Tuning a minibinder against a bacterial fumarylacetoacetase-like protein

The target is a bacterial fumarylacetoacetase-like C-terminal domain-containing protein.

Target sequence: MSELIGADFRPSKIVCVGRNYVDHARELGNEVPKAPLLFLKAPSAFVPNGEPILIPEQSQQVEHEAELGIVIAERCNGLQDTDDVKRYIKGFTCVNDVTARDIQRSDVQFTRAKSFDTFCPIGPHIVAELNVEDIGVICRVNGEVRQSGRTSQMVFSPAFLIRYISRQMTLMQGDVIATGTPAGVSKLNPGDVCEVEIEGIGVLSNPVFPAKD

Starting binder sequence: MKFSELARRNDPRQEELAERAERVYRRLLAVKGESAREQVERMIRALLRYFGLERMVRFAEEFVRRAEERAARR

Computed backbone of the complex, before any changes:
């Protein structure tokens, strides 16, 4: 009931969701987003489980973002709120939405901050038939827990995201939706090992290296 | 993994780098455990693609040194 994600994995797009975990929204009463904040990571940023994350010389603050990923089973466009999404979900996987945080703060668009080579680890495999209503999402760096959240904390559910995104753009077979990250993002340094673990899926592990000497 | 095939024949510097690559591979397995063999090999192949032999060896040596230091502190 699982399929390995190897180096030949080729999404046409990686659609990401910002601010999809309930942090202080309920406490403040007005911070809950009314619609998902969408952005893209370049598919060229993909690396599979075990391959390096490379720290580019352009950034002094590269951070991990542990996320539940949805892999799309087949072409999907224009789904209505009442449409069943099950046929469009090939399965679920781990995603690390690696981000150059300093660049993200200074750029108007997230493209550069999110799309350096190696900035999207995905894997280790796709798990079909997983109930993702309430499962753990954890990031560890060198064995130390940095992020620890649950998918029940998401503002927009996987089903909602598929429907909403399908009305904005066609989702193609093999495309990935990265569904947002819980609190606890932190800096990655060369020599680190970064692990994203999602309950029922497994562990996506990537060592961290500099891009240049 | 056949590290001797990475070096040009009759090139002592290339032969030294290949020997260092084999040693760092063994050090990585010692730190991470035999069960991590496939993951270690994937890392090394990726580093070779990105950087070539000399840089791969230097980066991997520094990486494993840090990993050994963490293990020693436990």

All structures and outcomes here are computed predictions, and none has been tested at the bench.

1. With Y50->D, the binder is predicted to bind the target far less tightly. Y50, on the binder's second helix, rests against target L54, whereas aspartate hardly reaches it. Binder R42 also stops packing against target G50 and E51. A short, charged side chain is probably a poor partner for a leucine that an aromatic ring can cover. The starting design remains the current lead.

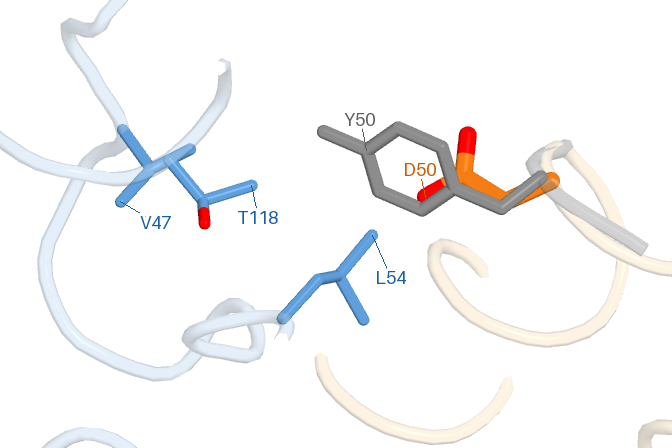
Y50->D beside target V47, L54 and T118, with the old side chain in gray, the new one in orange and target residues in blue. The close-ups each come from a single predicted structure, whose polar contacts are dashed; a bond that most other predictions lack is treated as absent in the text.

2. Next to the current lead, the R66->K variant is predicted to bind better. Position 66 is on the binder's third helix, where arginine and lysine alike donate a hydrogen bond to the backbone of target P190. The positive charge stays too, so the contacts do not explain the gain. K66 is carried forward in the new current lead.

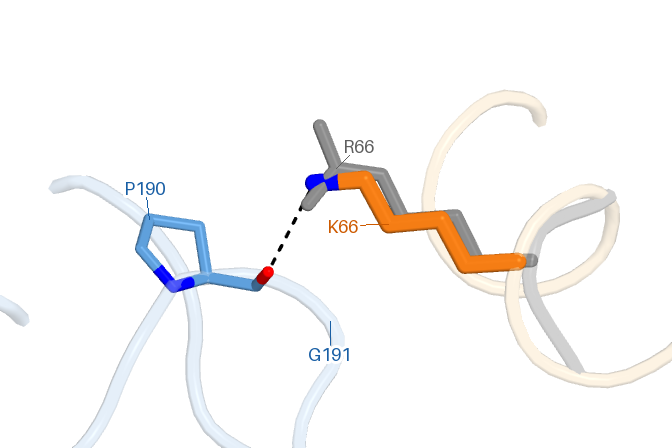
R66->K beside target P190 and G191.

3. For F51->R, the model expects binding to fall sharply. F51, on the binder's second helix, lies against target L54 and A211. The arginine variant cannot be placed reliably on the target, so there are no new contacts to inspect. A likely problem is that it brings a charged group to a nonpolar patch, which offers little to compensate for stripping away its water. F51 stays.

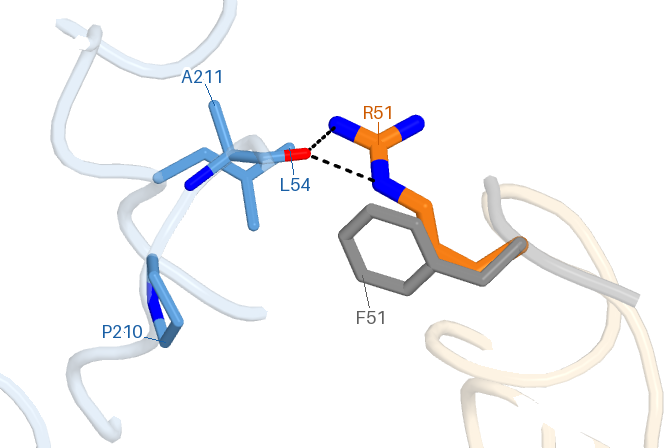
F51->R with target L54, P210 and A211.

4. The K32->H + F63->L + R74->K variant shows greatly reduced predicted binding and is dropped. In the current lead, K32 on the first helix only grazes target V193, and the terminal R74 makes no lasting contact. F63, on the third helix, sits against target G191, V193, P207 and F209. The variant has no dependable bound structure. Losing the broad ring at 63 is the most plausible cause, since leucine offers less surface to that patch, but the three substitutions are not separated.

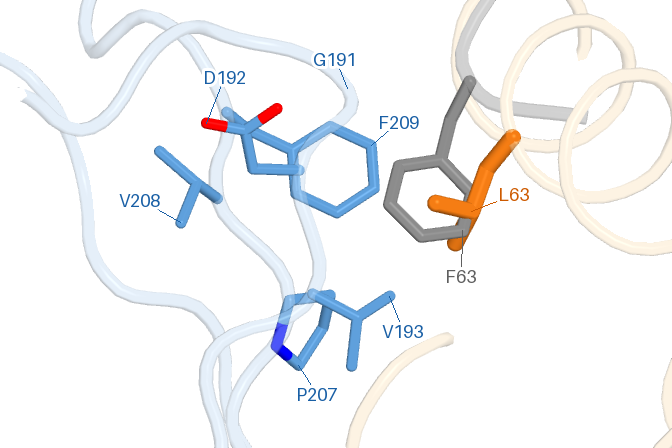
F63->L among target G191, V193, P207 and F209.

5. The Q39->E + Y50->W + K66->R variant probably binds worse, going by the prediction. Binder Q39, on the second helix, brushes target N49, G50 and S205, while E39 brushes only S205. W50 keeps target L54 and extends to D117 and T118, and R66 adds packing against target P190 to its hydrogen bond. Meanwhile, binder R42 loses its hydrogen bond to the target N49 backbone and its packing against E51. Undoing the favorable lysine at 66 may contribute, and the tryptophan cannot be judged alone. Extra local contacts need not add up to a better design, and the current lead stands.

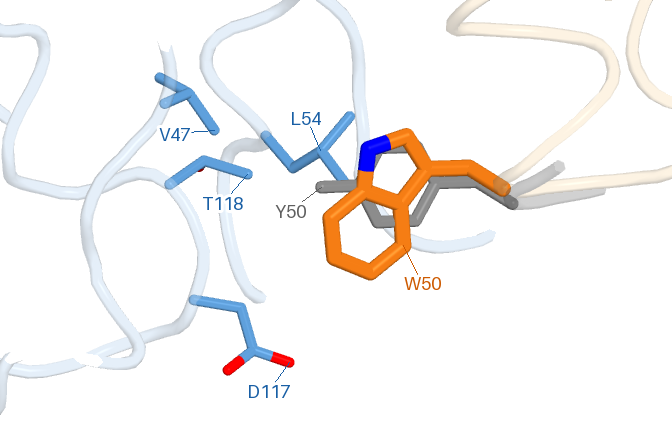
Y50->W with target V47, L54, D117 and T118.

6. With R49->Y + F59->V + R70->L, the modelled binder appears to bind far less tightly. In the current lead, R49 on the second helix forms a salt bridge with target E51. On the third helix, F59 covers target F209, P210, K212 and D213, while R70 leans on target N142 and hydrogen bonds to the G191 backbone. No trustworthy complex emerges for the variant. Removing these charges while shrinking the ring probably weakens several parts of the interface at once, and none of the substitutions is kept.

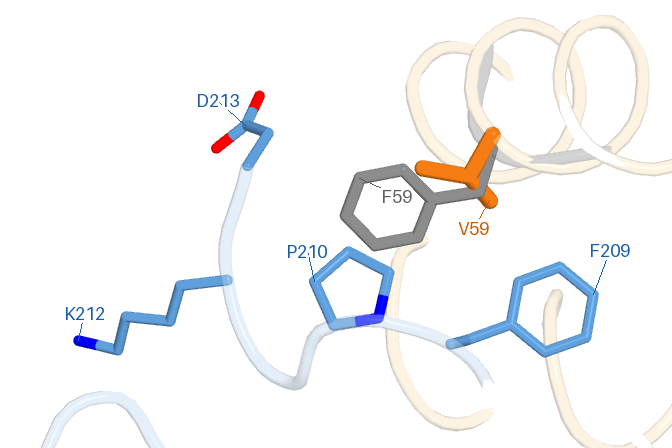
F59->V facing target F209, P210, K212 and D213.

7. Compared with the current lead, the M43->I + A46->N + F59->H variant is computed to bind much worse. On the binder's second helix, M43 normally meets target P207 and F209, and A46 fits against target E51 and P52. The variant's position on the target is uncertain. Isoleucine may lack methionine's flexible reach, asparagine may crowd the spot that alanine fills, and histidine is a more polar partner for target F209. Any of these could matter, and all are discarded.

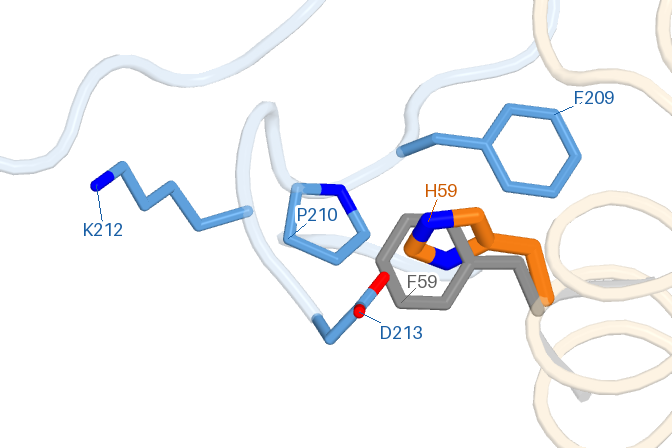
F59->H facing target F209, P210, K212 and D213.

8. For A46->V + F63->L + K66->R, binding is expected to drop steeply. The model finds no convincing docking, so the explanation has to come from the old contacts. Valine adds branched bulk close to target E51 and P52, leucine takes the ring away from the patch around target V193, and arginine reverses an earlier gain. F63->L is shared with variant 4, which raises suspicion without proving it responsible. The current lead is unchanged.

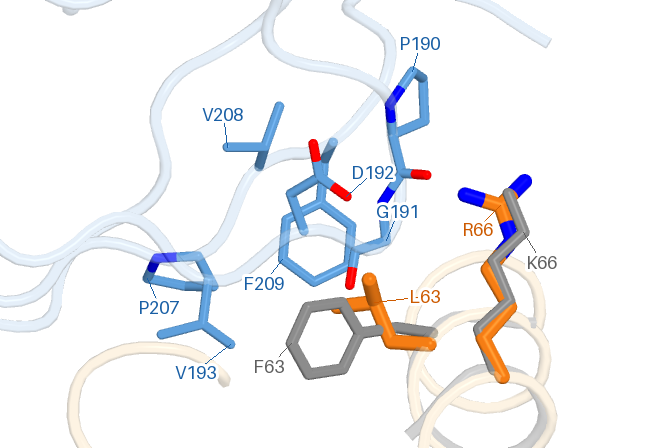
F63->L + K66->R laid onto the earlier design's pose, near target P190, G191, V193, P207 and F209.

9. The R42->A variant shows essentially unchanged predicted binding. R42, on the binder's second helix, hydrogen bonds to the backbone of target N49 and lies along G50 and E51. Alanine keeps only the contact with target G50. The arginine's other interactions therefore seem to be worth little, perhaps because pinning down a long, well-hydrated side chain costs about as much as they return. With no clear gain, the current lead keeps R42.

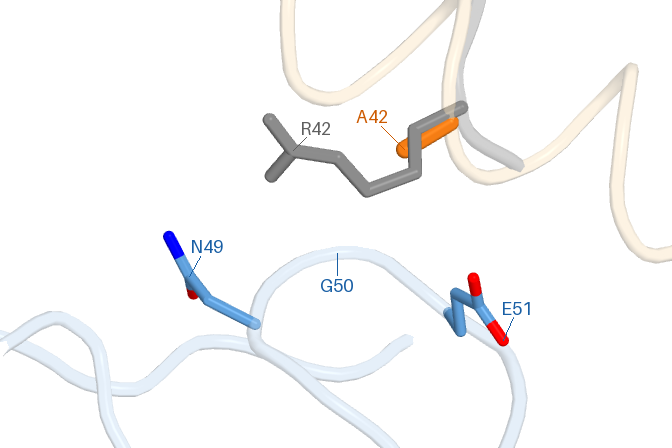
R42->A next to target N49, G50 and E51.

10. The F59->L variant probably binds about equally well, according to the model. Leucine still meets target F209, P210 and D213, giving up only K212. This suggests that a sizeable hydrophobic side chain is enough at binder position 59, aromatic or not. It does not settle whether valine or histidine would do, since those came with other substitutions. F59 is retained.

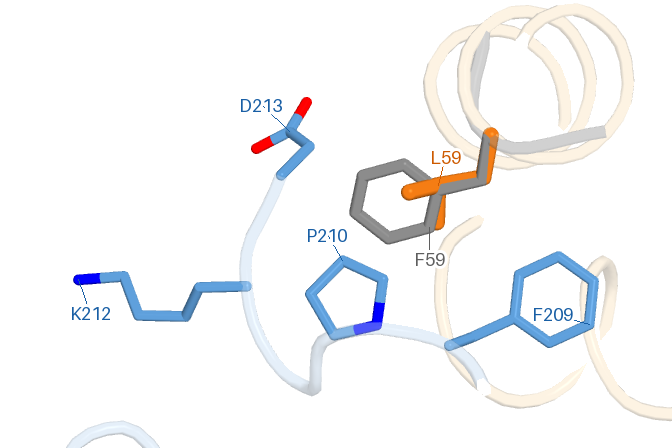
F59->L alongside target F209, P210, K212 and D213.

11. With R42->D + F59->L + F63->L, the binder is predicted to hold the target much less tightly. Its bound arrangement is too uncertain to read contacts from. F59->L is tolerated alone, as is alanine at 42, so attention falls again on F63->L. However, aspartate at 42 could repel target E51, and replacing both rings around target F209 might cost more than replacing either. The current lead stays as it is.

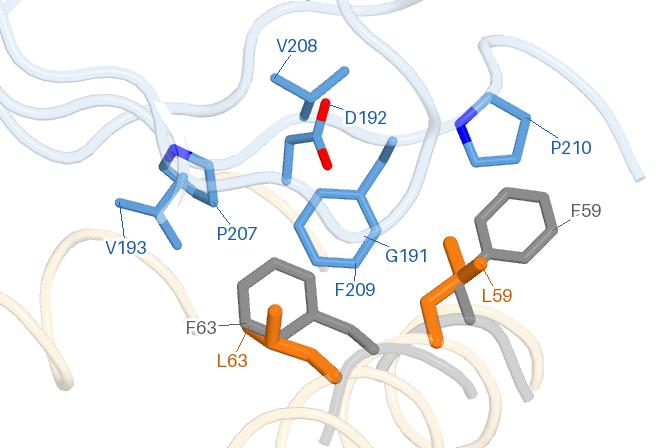
F63->L + F59->L with target G191, V193, P207, F209 and P210.

12. Against the current lead, the R70->K variant is predicted to bind far worse. Arginine rests on target N142 and hydrogen bonds to the G191 backbone, whereas lysine loses that bond and only skims N142. Arginine's longer reach and flat guanidinium group probably matter here. The same exchange is favorable at binder position 66, so how conservative a substitution is depends on the site. R70 stays.

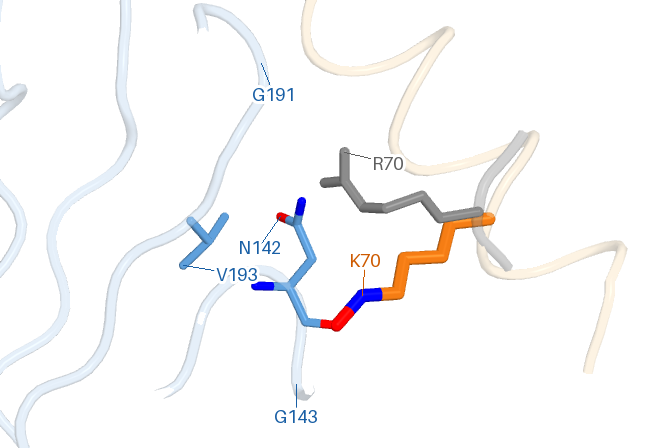
R70->K near target N142, G143, G191 and V193.

13. For A46->I + R55->P + K66->L, the model expects a large fall in binding. In the current lead, R55 on the third helix pairs with target D213. The variant yields no reliable complex, but each substitution has a plausible cost. Proline removes that salt bridge and may distort the helix, leucine's side chain cannot hydrogen bond to target P190, and isoleucine may be too bulky beside target E51 and P52. None is carried forward.

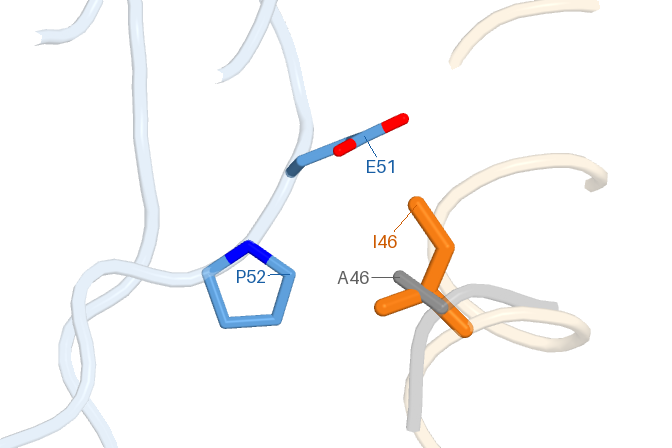
A46->I beside target E51 and P52.

14. The M43->A variant shows strongly reduced binding in the prediction. Methionine nestles against target P207 and F209. Alanine no longer reaches F209 and makes only glancing contact with target G50, P52 and P207, while binder R42 loses its packing against target G50. This single substitution suggests that the long nonpolar side chain fills an important space between the proteins. M43 is kept.

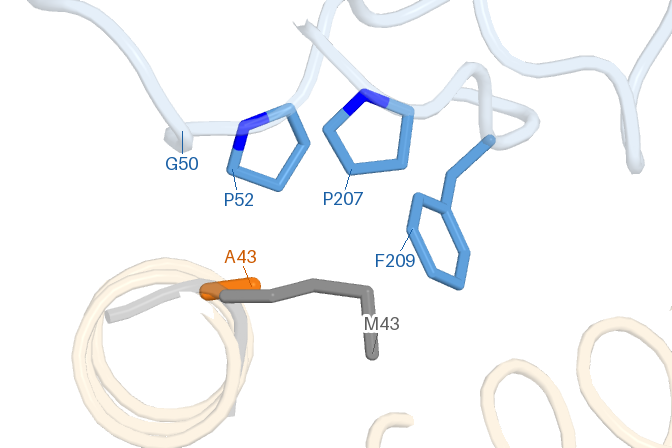
M43->A with target G50, P52, P207 and F209.

15. The A46->G + F51->V + A67->Q variant probably binds better, as modelled. G46 only lightly meets target E51 and P52, V51 likewise eases away from target L54 and A211, and binder R42 stops packing against target E51. On the third helix, however, A67 has no stable contact, whereas Q67 hydrogen bonds to the target G191 backbone. Binder Y50 also gains packing against target D117, and binder R70 gains a salt bridge with target D192. These additions may outweigh the lost packing, though no single substitution can take the credit. All three enter the current lead.

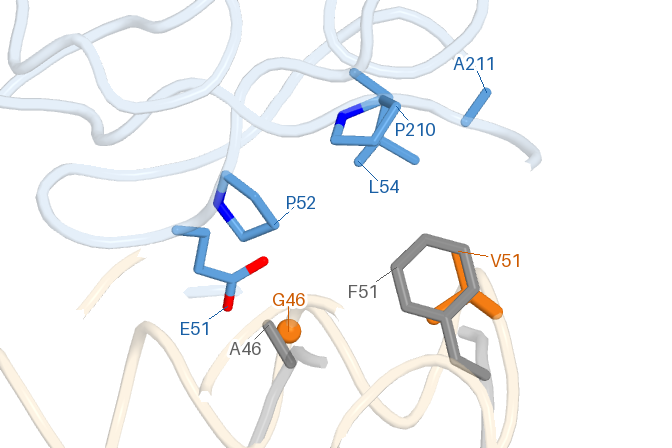
F51->V + A46->G with target E51, P52, L54, P210 and A211.

The best design overall by predicted binding is variant 15, which differs from the start by A46->G + F51->V + R66->K + A67->Q and has a confidently modelled interface.

Final binder sequence: MKFSELARRNDPRQEELAERAERVYRRLLAVKGESAREQVERMIRGLLRYVGLERMVRFAEEFVRKQEERAARR

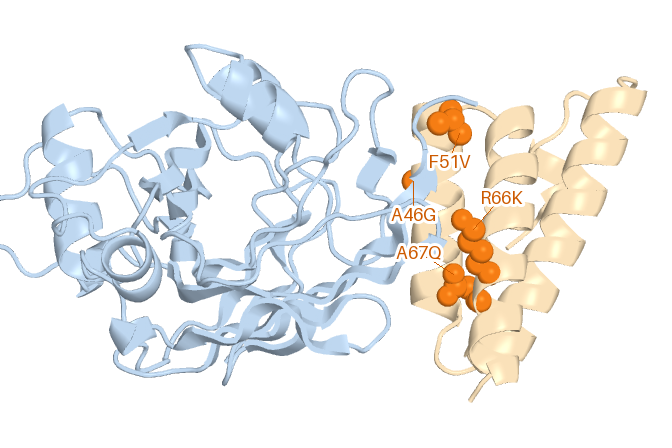
The whole final complex, with the target in pale blue, the binder in pale orange and side chains that differ from the start as orange spheres.

The predictions favor a hydrophobic center over target P207 and F209, built from binder M43, L47, F59 and F63. Position 43 does best with a long nonpolar side chain, and 59 accepts phenylalanine or leucine. Phenylalanine is the safer choice at 63, although leucine appears there only in combinations, and L47 is never varied. Nearby, Y50 supplies an aromatic cover for target L54.

Around that center, the predictions favor hydrogen bond donors facing the target's P190 and G191 backbone: lysine at 66, arginine at 70 and, as part of a combination, glutamine at 67. Binder R49 pairs with target E51, and binder R55 and R58 with target D213, though their individual value is untested. Position 42 tolerates alanine, and the best design has a very small residue at 46 and a nonpolar one at 51. The clearest things to avoid are alanine at 43, aspartate at 50, arginine at 51 and lysine at 70, with weaker evidence against added bulk at 46 and proline at 55.